Client: How does a small protein hold a surface where valines and prolines lie among charged side chains? My target is the cytochrome b6-f complex iron-sulfur subunit from Meiothermus.

Its sequence: MNRRDAHKALLAGAIGLAVGAPARAQPRPVRVVELDRLAQVGAEAGFSFAGERAFLLRVAPPEAPSPRVQRLGGVYLVAYSRTCPHAGCTVPLPDQRGLIECGCHGSRFRPDGSLLQGPAPTDLRAIRLELCDGVVWAVAWLEG

My starting 63-residue minibinder: GPFNYAKDFDFSQLPSPRSFAYFLWFISEATARRLLSNPEFRRLLEEHPEFRELFRERFPGVQ

Backbone model:
């Protein structure tokens, strides 16, 4: 019987270390809207965040937990970049049925920004919100 | 636990077809079926033909 720990080959060589390029940089916080302006489900606000056009929407309470939905001051909000993750085109605001369709290659997204249909490989990038003195701020990319 | 739309949601907070369309994307088909047994929701659909059409388009197998 001689079972050592597998070779703890310390891969000290950094060659081939994948460099995730994502900005570790903290985006500058952006004032979006006073919370009391979001009086009903379907209330919207446009803003710019980290150099990208972005969208905020007040939604009905989710029936199940969703990492894309943030509760602030007793209401439920979604916020995300309008940059399509396929080729970088700006997606339109949701249409009258609540669908988002990218005009470049036809990717479709739900009103929470989640991917419905490719070719986009992922959801629209969500934005973390904070409430400060009755004002909604966009403060970081939402992870998770 | 899950939010109970039959008991806890005030449907008067959906004043427009657009707000109703958004709402429909945040519920399941199972919840849509349960809502058809809610008298307040049924009245909403009866009083607002555009809402009824949006519901039918979103959940075609439910009605």
């Amino acid at each position: 019987m001689n079972r050592r720990d597998a070779h703890k080959a310390l891969l000290a060589g950094a060659i081939g270390l994948a460099v995730g390029a994502p900005a570790r940089a903290q985006p500058r916080p952006v004032r979006v809207v006073e919370l009391d302006r979001l009086a009903q489900v379907g209330a919207e606000a446009g803003f710019s965040f980290a150099g990208e056009r972005a969208f905020l929407l007040r939604v009905a309470p989710p029936e199940a937990p969703s990492p894309r939905v943030q509760r602030l001051g007793g209401v439920y909000l979604v916020a995300y970049s309008r940059t399509c993750p396929h080729a970088g085109c700006t997606v339109p605001l949701p249409d009258q049925r609540g669908l988002i369709e990218c005009g470049c290659h036809g990717s479709r997204f739900r009103p929470d920004g989640s991917l419905l249909q490719g070719p986009a490989p992922t959801d629209l990038r969500a934005i973390r919100l904070e409430l400060c003195d009755g004002v909604v701020w966009a403060v970081a990319w939402l992870e998770g | 636990g899950p939010f109970n739309y039959a008991k806890d949601f005030d449907f008067s907070q959906l004043p427009s077809p657009r707000s109703f369309a958004y709402f429909l994307w945040f519920i399941s088909e199972a919840t849509a079926r349960r809502l058809l047994s809610n008298p307040e929701f049924r009245r909403l659909l009866e009083e607002h033909p555009e809402f009824r059409e949006l519901f039918r388009e979103r959940f075609p197998g439910v009605q």

Consultant: It has to cover nonpolar patches while finding partners for the polar groups it buries. All structures and binding outcomes here are computer predictions, not measurements.

Client: Binder P15 rests on target Q40, S19 and F23 graze the target, and L36 makes no lasting contact. What's the verdict on P15T, S19A, F23L and L36M?

Consultant: Favourable: predicted binding improves, making this the working design. T15 adds a hydrogen bond to target Q40, which may help, though no substitution is isolated.

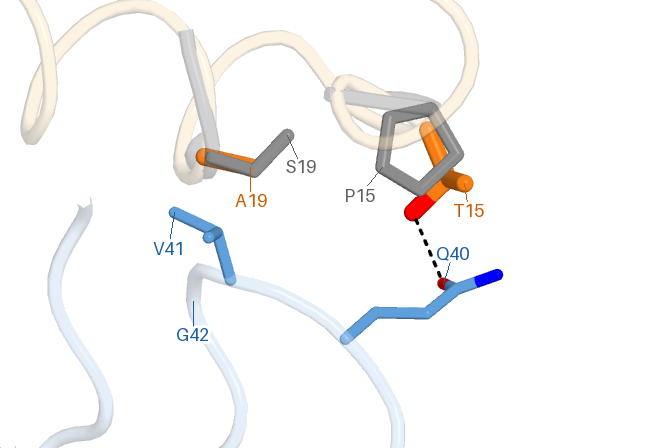
P15T and S19A near target Q40, V41 and G42, with old side chains gray, new ones orange and target residues blue. In every panel, a dashed line is a polar contact in that particular model; some don't hold up in repeat predictions, and the text doesn't count them.

Client: F3 lies against target P61, and F26 against V59, P111 and D112. F3Y with F26A: keep or toss?

Consultant: Keep; modelled binding improves. Y3 retains target P61, A26 meets A60, and both form backbone hydrogen bonds with target E63, possibly offsetting the lost ring.

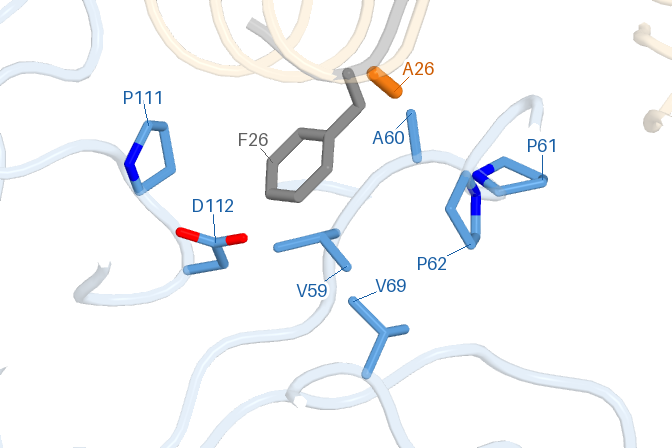
F26A near target V59, A60, P111 and D112.

Client: Y5, T15 and A26 hydrogen-bond to target P61, Q40 and E63 respectively, and E57 pairs with target R97. Which way do Y5W, T15L, A26F and E57D shift affinity?

Consultant: Downward, by prediction. F26 regains its packing, but those three hydrogen bonds and the salt bridge disappear, probably costing more.

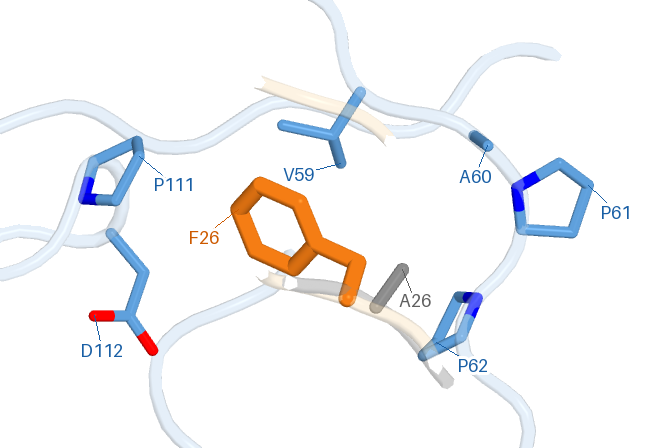
A26F near target V59, P111 and D112.

Client: P2 and Y3 contact target E63, while R18 and E57 form salt bridges with target E44 and R97. Do P2I, Y3D, R18P and E57D impair binding?

Consultant: Yes, computed binding is impaired. Both bridges vanish and D3 loses contact. Proline meets target Q96 but cannot replace arginine's charge.

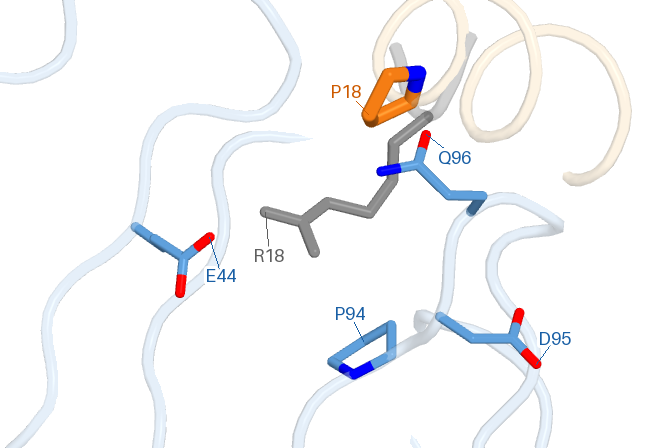
R18P near target E44, P94 and Q96.

Client: Q13 and P17 skim the target, Y22 nestles against its L57 and P111, and A26 bonds to its E63. Would a Q13D, P17Y, Y22F, A26L variant lose grip?

Consultant: Yes, its grip is expected to loosen. F22 keeps most packing and Y17 bonds to target R97, but L26 lacks the backbone bond and binder L54 leaves R97, plausibly outweighing that gain.

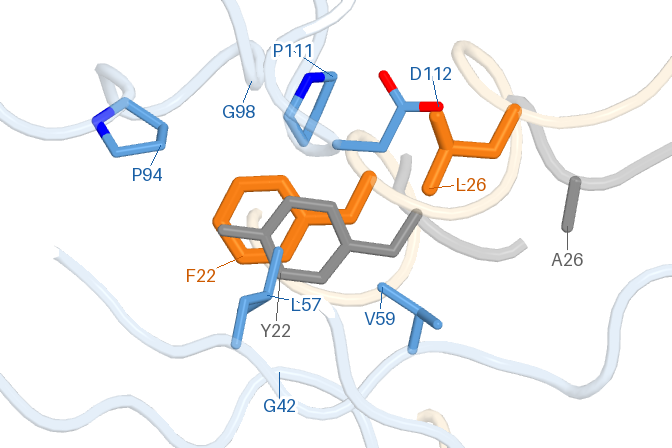
Y22F and A26L near target L57, V59, P111 and D112.

Client: Y3 and Y5 touch target P61, I27 grazes E63, and binder L54 leans on target R97. What's the verdict on Y3H, Y5W, I27N and L54E?

Consultant: Unfavourable, with much weaker predicted binding. W5 still packs, but H3 and E54 hardly reach the target. An opposite charge near target R97 apparently doesn't guarantee a salt bridge.

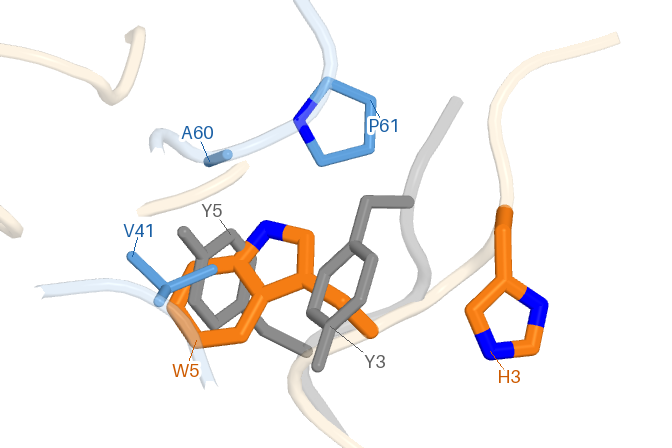
Y5W and Y3H near target V41, A60 and P61, with the old binder laid onto the new pose.

Client: F9, R18, A19 and A26 contact target P61, E44, V41 and A60 respectively. F9L, R18E, A19L and A26G: keep or toss?

Consultant: Toss; modelled binding worsens sharply. L9 loses contact, G26 keeps only its backbone bond, and E18 replaces the salt bridge with a charge that target E44 probably repels.

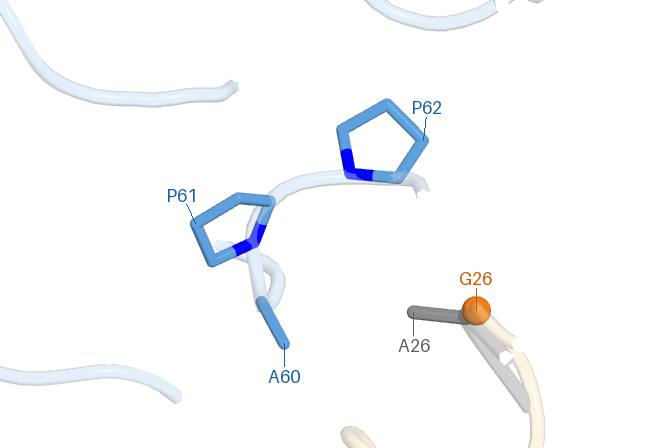
A26G near target A60, P61 and P62.

Client: P17 and I27 brush the target, R18 pairs with its E44, and W25 covers its L99, R110 and P111 while bonding to R97's backbone. Where do P17L, R18L, W25V and I27T send affinity?

Consultant: Far downward, in the prediction. No reliable bound arrangement emerges, so blaming the lost tryptophan surface or arginine charge is only an inference.

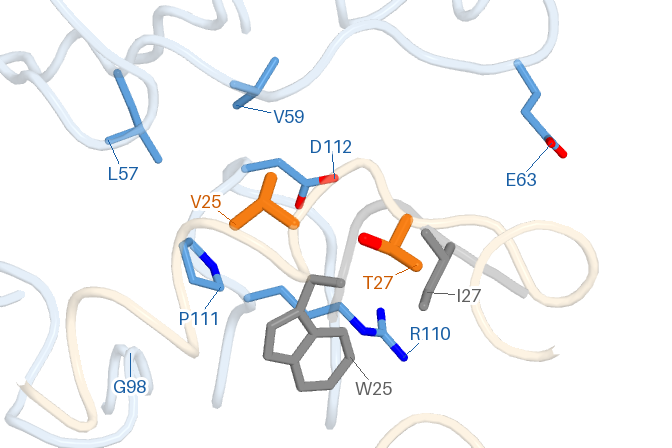
W25V and I27T near target E63, R110 and P111.

Client: A26 touches target A60 and E63, while A30 has no stable contact. Do A26F and A30E impair binding?

Consultant: No, predicted binding improves, and this becomes the working design. F26 covers target V59, P62, V69, P111 and D112 and, unlike in the earlier A26F variant, keeps the backbone bond to E63. Having both probably helps, though E30 could contribute without touching.

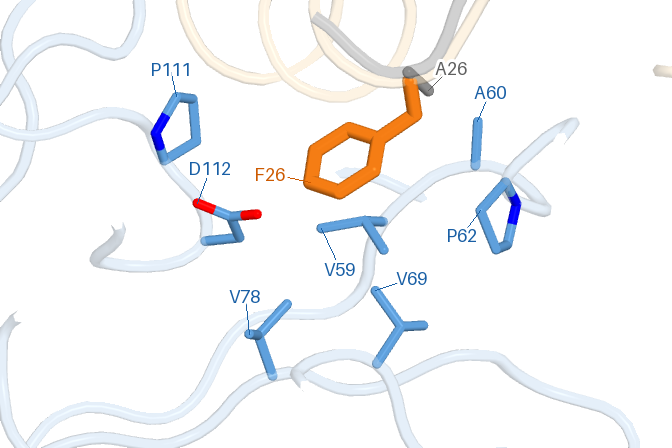
A26F near target V59, P62, V69 and P111.

Client: F26 fills that patch, and Y5 hydrogen-bonds to target P61's backbone. Would a Y5F, F26G variant lose grip?

Consultant: Yes, its computed grip loosens greatly. Both new residues only skim the target. F5 lacks the hydroxyl that likely anchors the loop, and glycine has nothing to pack.

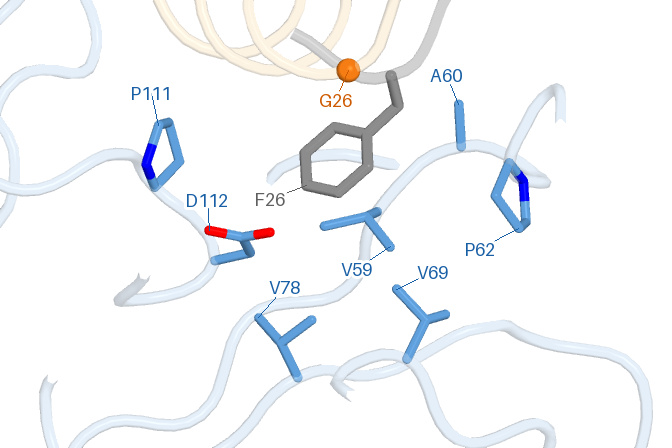
F26G near target V59, P62, V69 and P111.

Client: Binder L23 and L54 rest on target A60 and R97. What's the verdict on L23W with L54A?

Consultant: Unfavourable: predicted binding is far weaker. W23 merely grazes target A60, and A54 loses contact. Tryptophan may fit poorly, and alanine seems too short to reach the arginine.

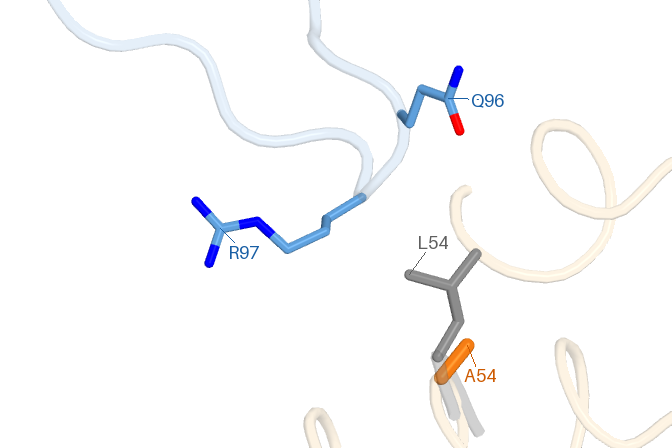
L54A near target Q96 and R97.

Client: P17 touches target Q96, R18 pairs with E44, A19 grazes V41, and F26 fills its patch. P17Y, R18M, A19W and F26Y: keep or toss?

Consultant: Toss; modelled binding is much worse. Y17 and W19 find packing, but M18 forfeits the salt bridge. Y26 bonds to target D112's backbone while leaving P62, V69 and P111, perhaps to accommodate its hydroxyl.

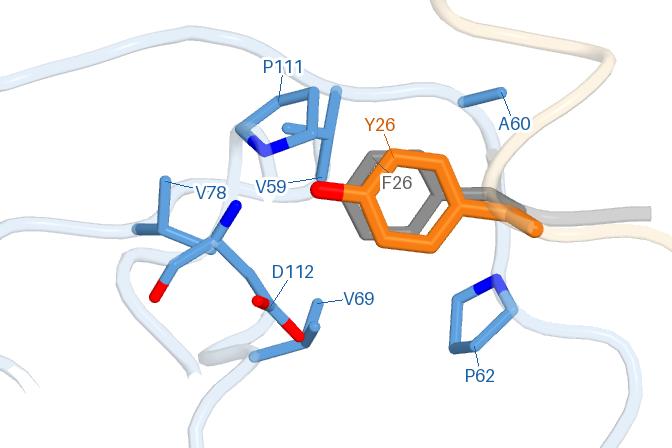
F26Y near target V59, P111 and D112.

Client: I27 brushes target E63, and binder L54 lies along target R97. Predict how I27V and L54H shift affinity.

Consultant: In neither direction; expected affinity is about the same, so the working design stays. H54 still lies on target R97, and binder E53 gains a salt bridge there, suggesting leucine is replaceable.

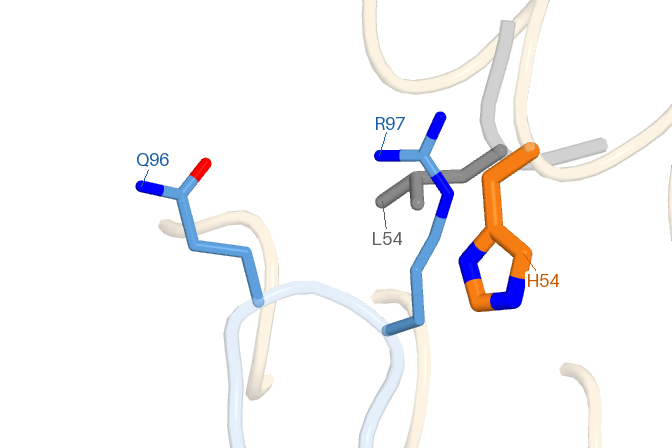
L54H near target Q96 and R97.

Client: F9, Y22 and F26 cover target valines and prolines, and T31 bonds to target E63. Do F9L, Y22W, F26V and T31V impair binding?

Consultant: Yes, predicted binding is severely impaired. The complex is too uncertain to read contacts from, but resizing three aromatics plausibly spoils the fit.

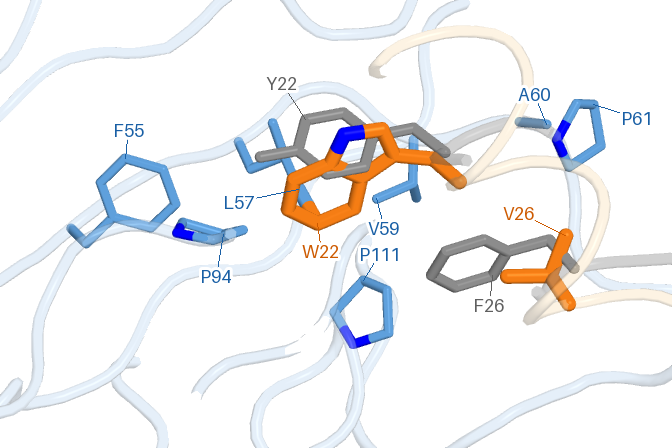
Y22W and F26V near target L57, V59, P94 and P111.

Client: Y3 sits on target P61, and A19 grazes target V41 and G42. Would a Y3F, A19S variant lose grip?

Consultant: Yes, its modelled grip loosens greatly. Both positions keep their contacts, so those don't explain the drop, although binder Y5, P17 and Y22 lose some packing.

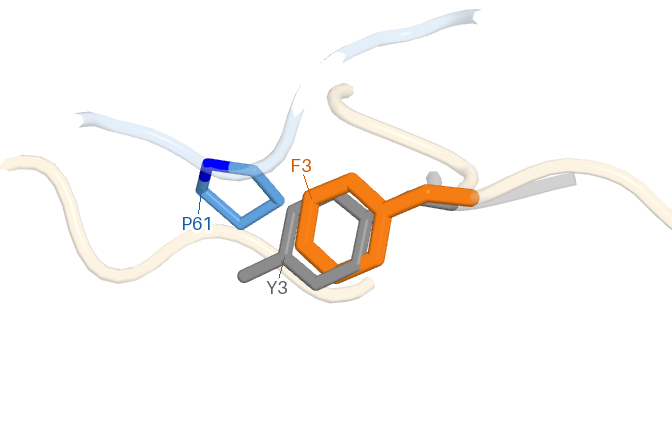
Y3F beside target P61.

Client: Y3 touches target P61, while Y22 bonds to target E44 and covers its surroundings. What's the verdict on Y3L with Y22V?

Consultant: Unfavourable, with far weaker computed binding. L3 still packs, but V22 keeps only target L57, V59 and P111. Valine probably lacks the reach for this spot, and has no hydroxyl.

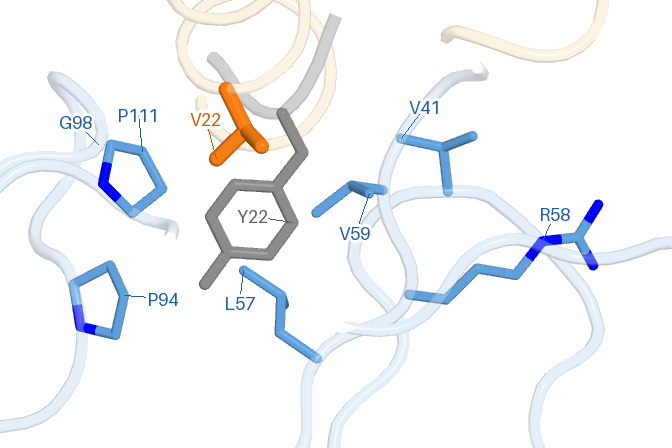
Y22V near target L57, V59, P94 and P111.

Client: R18 engages target E44 and P94, and F26 fills the patch around target V59. R18K with F26I: keep or toss?

Consultant: Toss; predicted binding worsens. Lysine preserves arginine's contacts, whereas I26 retains only target V59, making the missing ring the likelier cause.

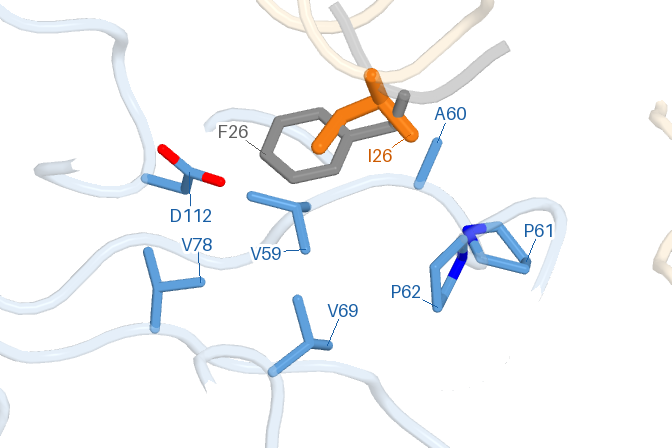
F26I near target V59, P62, V69 and D112.

Client: F9 covers target V41, A60 and P61, and F26 the neighbouring patch. Which way do F9Q and F26N move affinity?

Consultant: Downward; predicted affinity drops steeply. Q9 loses contact, and N26 only bonds to target A60's backbone. Polar amides seem poor replacements for rings on these largely nonpolar surfaces.

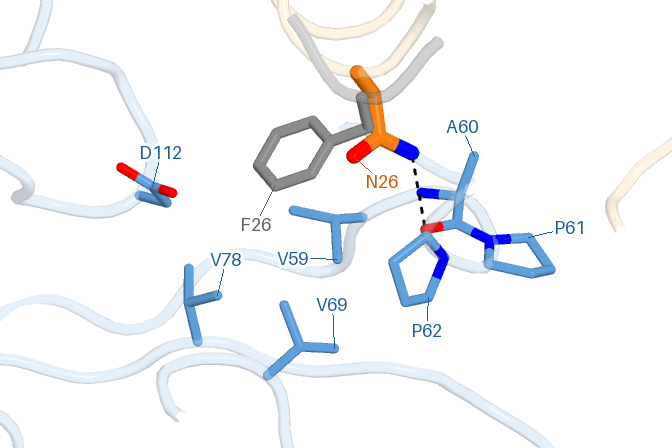
F26N near target V59, A60 and V69.

Client: R18 pairs with target E44, and S28 bonds to target E63 through both side chain and backbone. Do R18Y and S28K impair binding?

Consultant: Yes, modelled binding suffers badly. Y18 rests on target D95 and Q96 with no salt bridge, and K28 keeps only the backbone bond. Both polar losses probably matter.

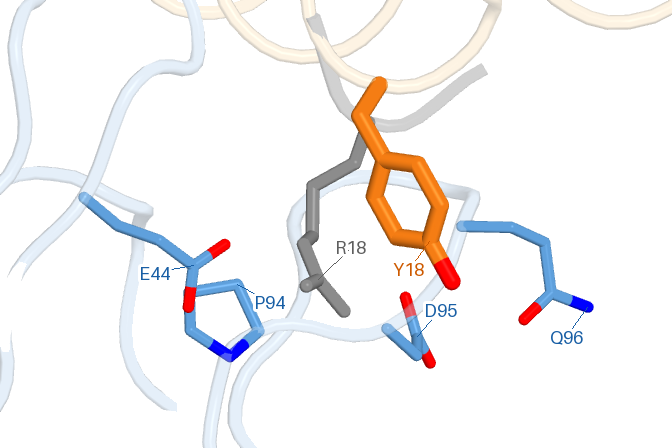
R18Y near target E44, D95 and Q96.

Client: Which design comes out best overall?

Consultant: The working design carrying F3Y, P15T, S19A, F23L, A30E and L36M, predicted to bind far better than the start.

Its sequence: GPYNYAKDFDFSQLTSPRAFAYLLWFISEETARRLMSNPEFRRLLEEHPEFRELFRERFPGVQ

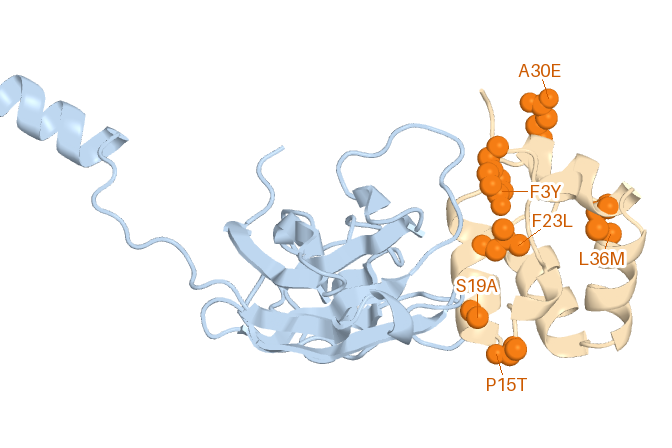
The whole final complex, target pale blue and binder pale orange, with side chains that differ from the start as orange spheres.

Client: So what does this target want from a binder?

Consultant: The predictions favour three aromatics on the binder's first helix: Y22 over target L57, V59 and P94, with a hydrogen bond to E44; W25 over target L99, R110 and P111; and F26 against target V59, P62 and V69. Alanine can serve at 26 with its backbone bonded to target E63, but the best design has both ring and bond. In the binder's opening loop, Y3, Y5 and F9 gather around target P61.

Around that packing, they favour a positive side chain at binder 18 for target E44, small hydrogen-bonding residues at 28 and 31 for target E63, and enough bulk at 54, leucine or histidine, to lie along target R97.

They disfavour removing or reversing the charge at 18, shrinking Y22 or W25, dropping the loop tyrosines' hydroxyls, and putting polar amides at 9 and 26 or glycine at 26. Because every variant combines substitutions, each single-position preference remains an inference.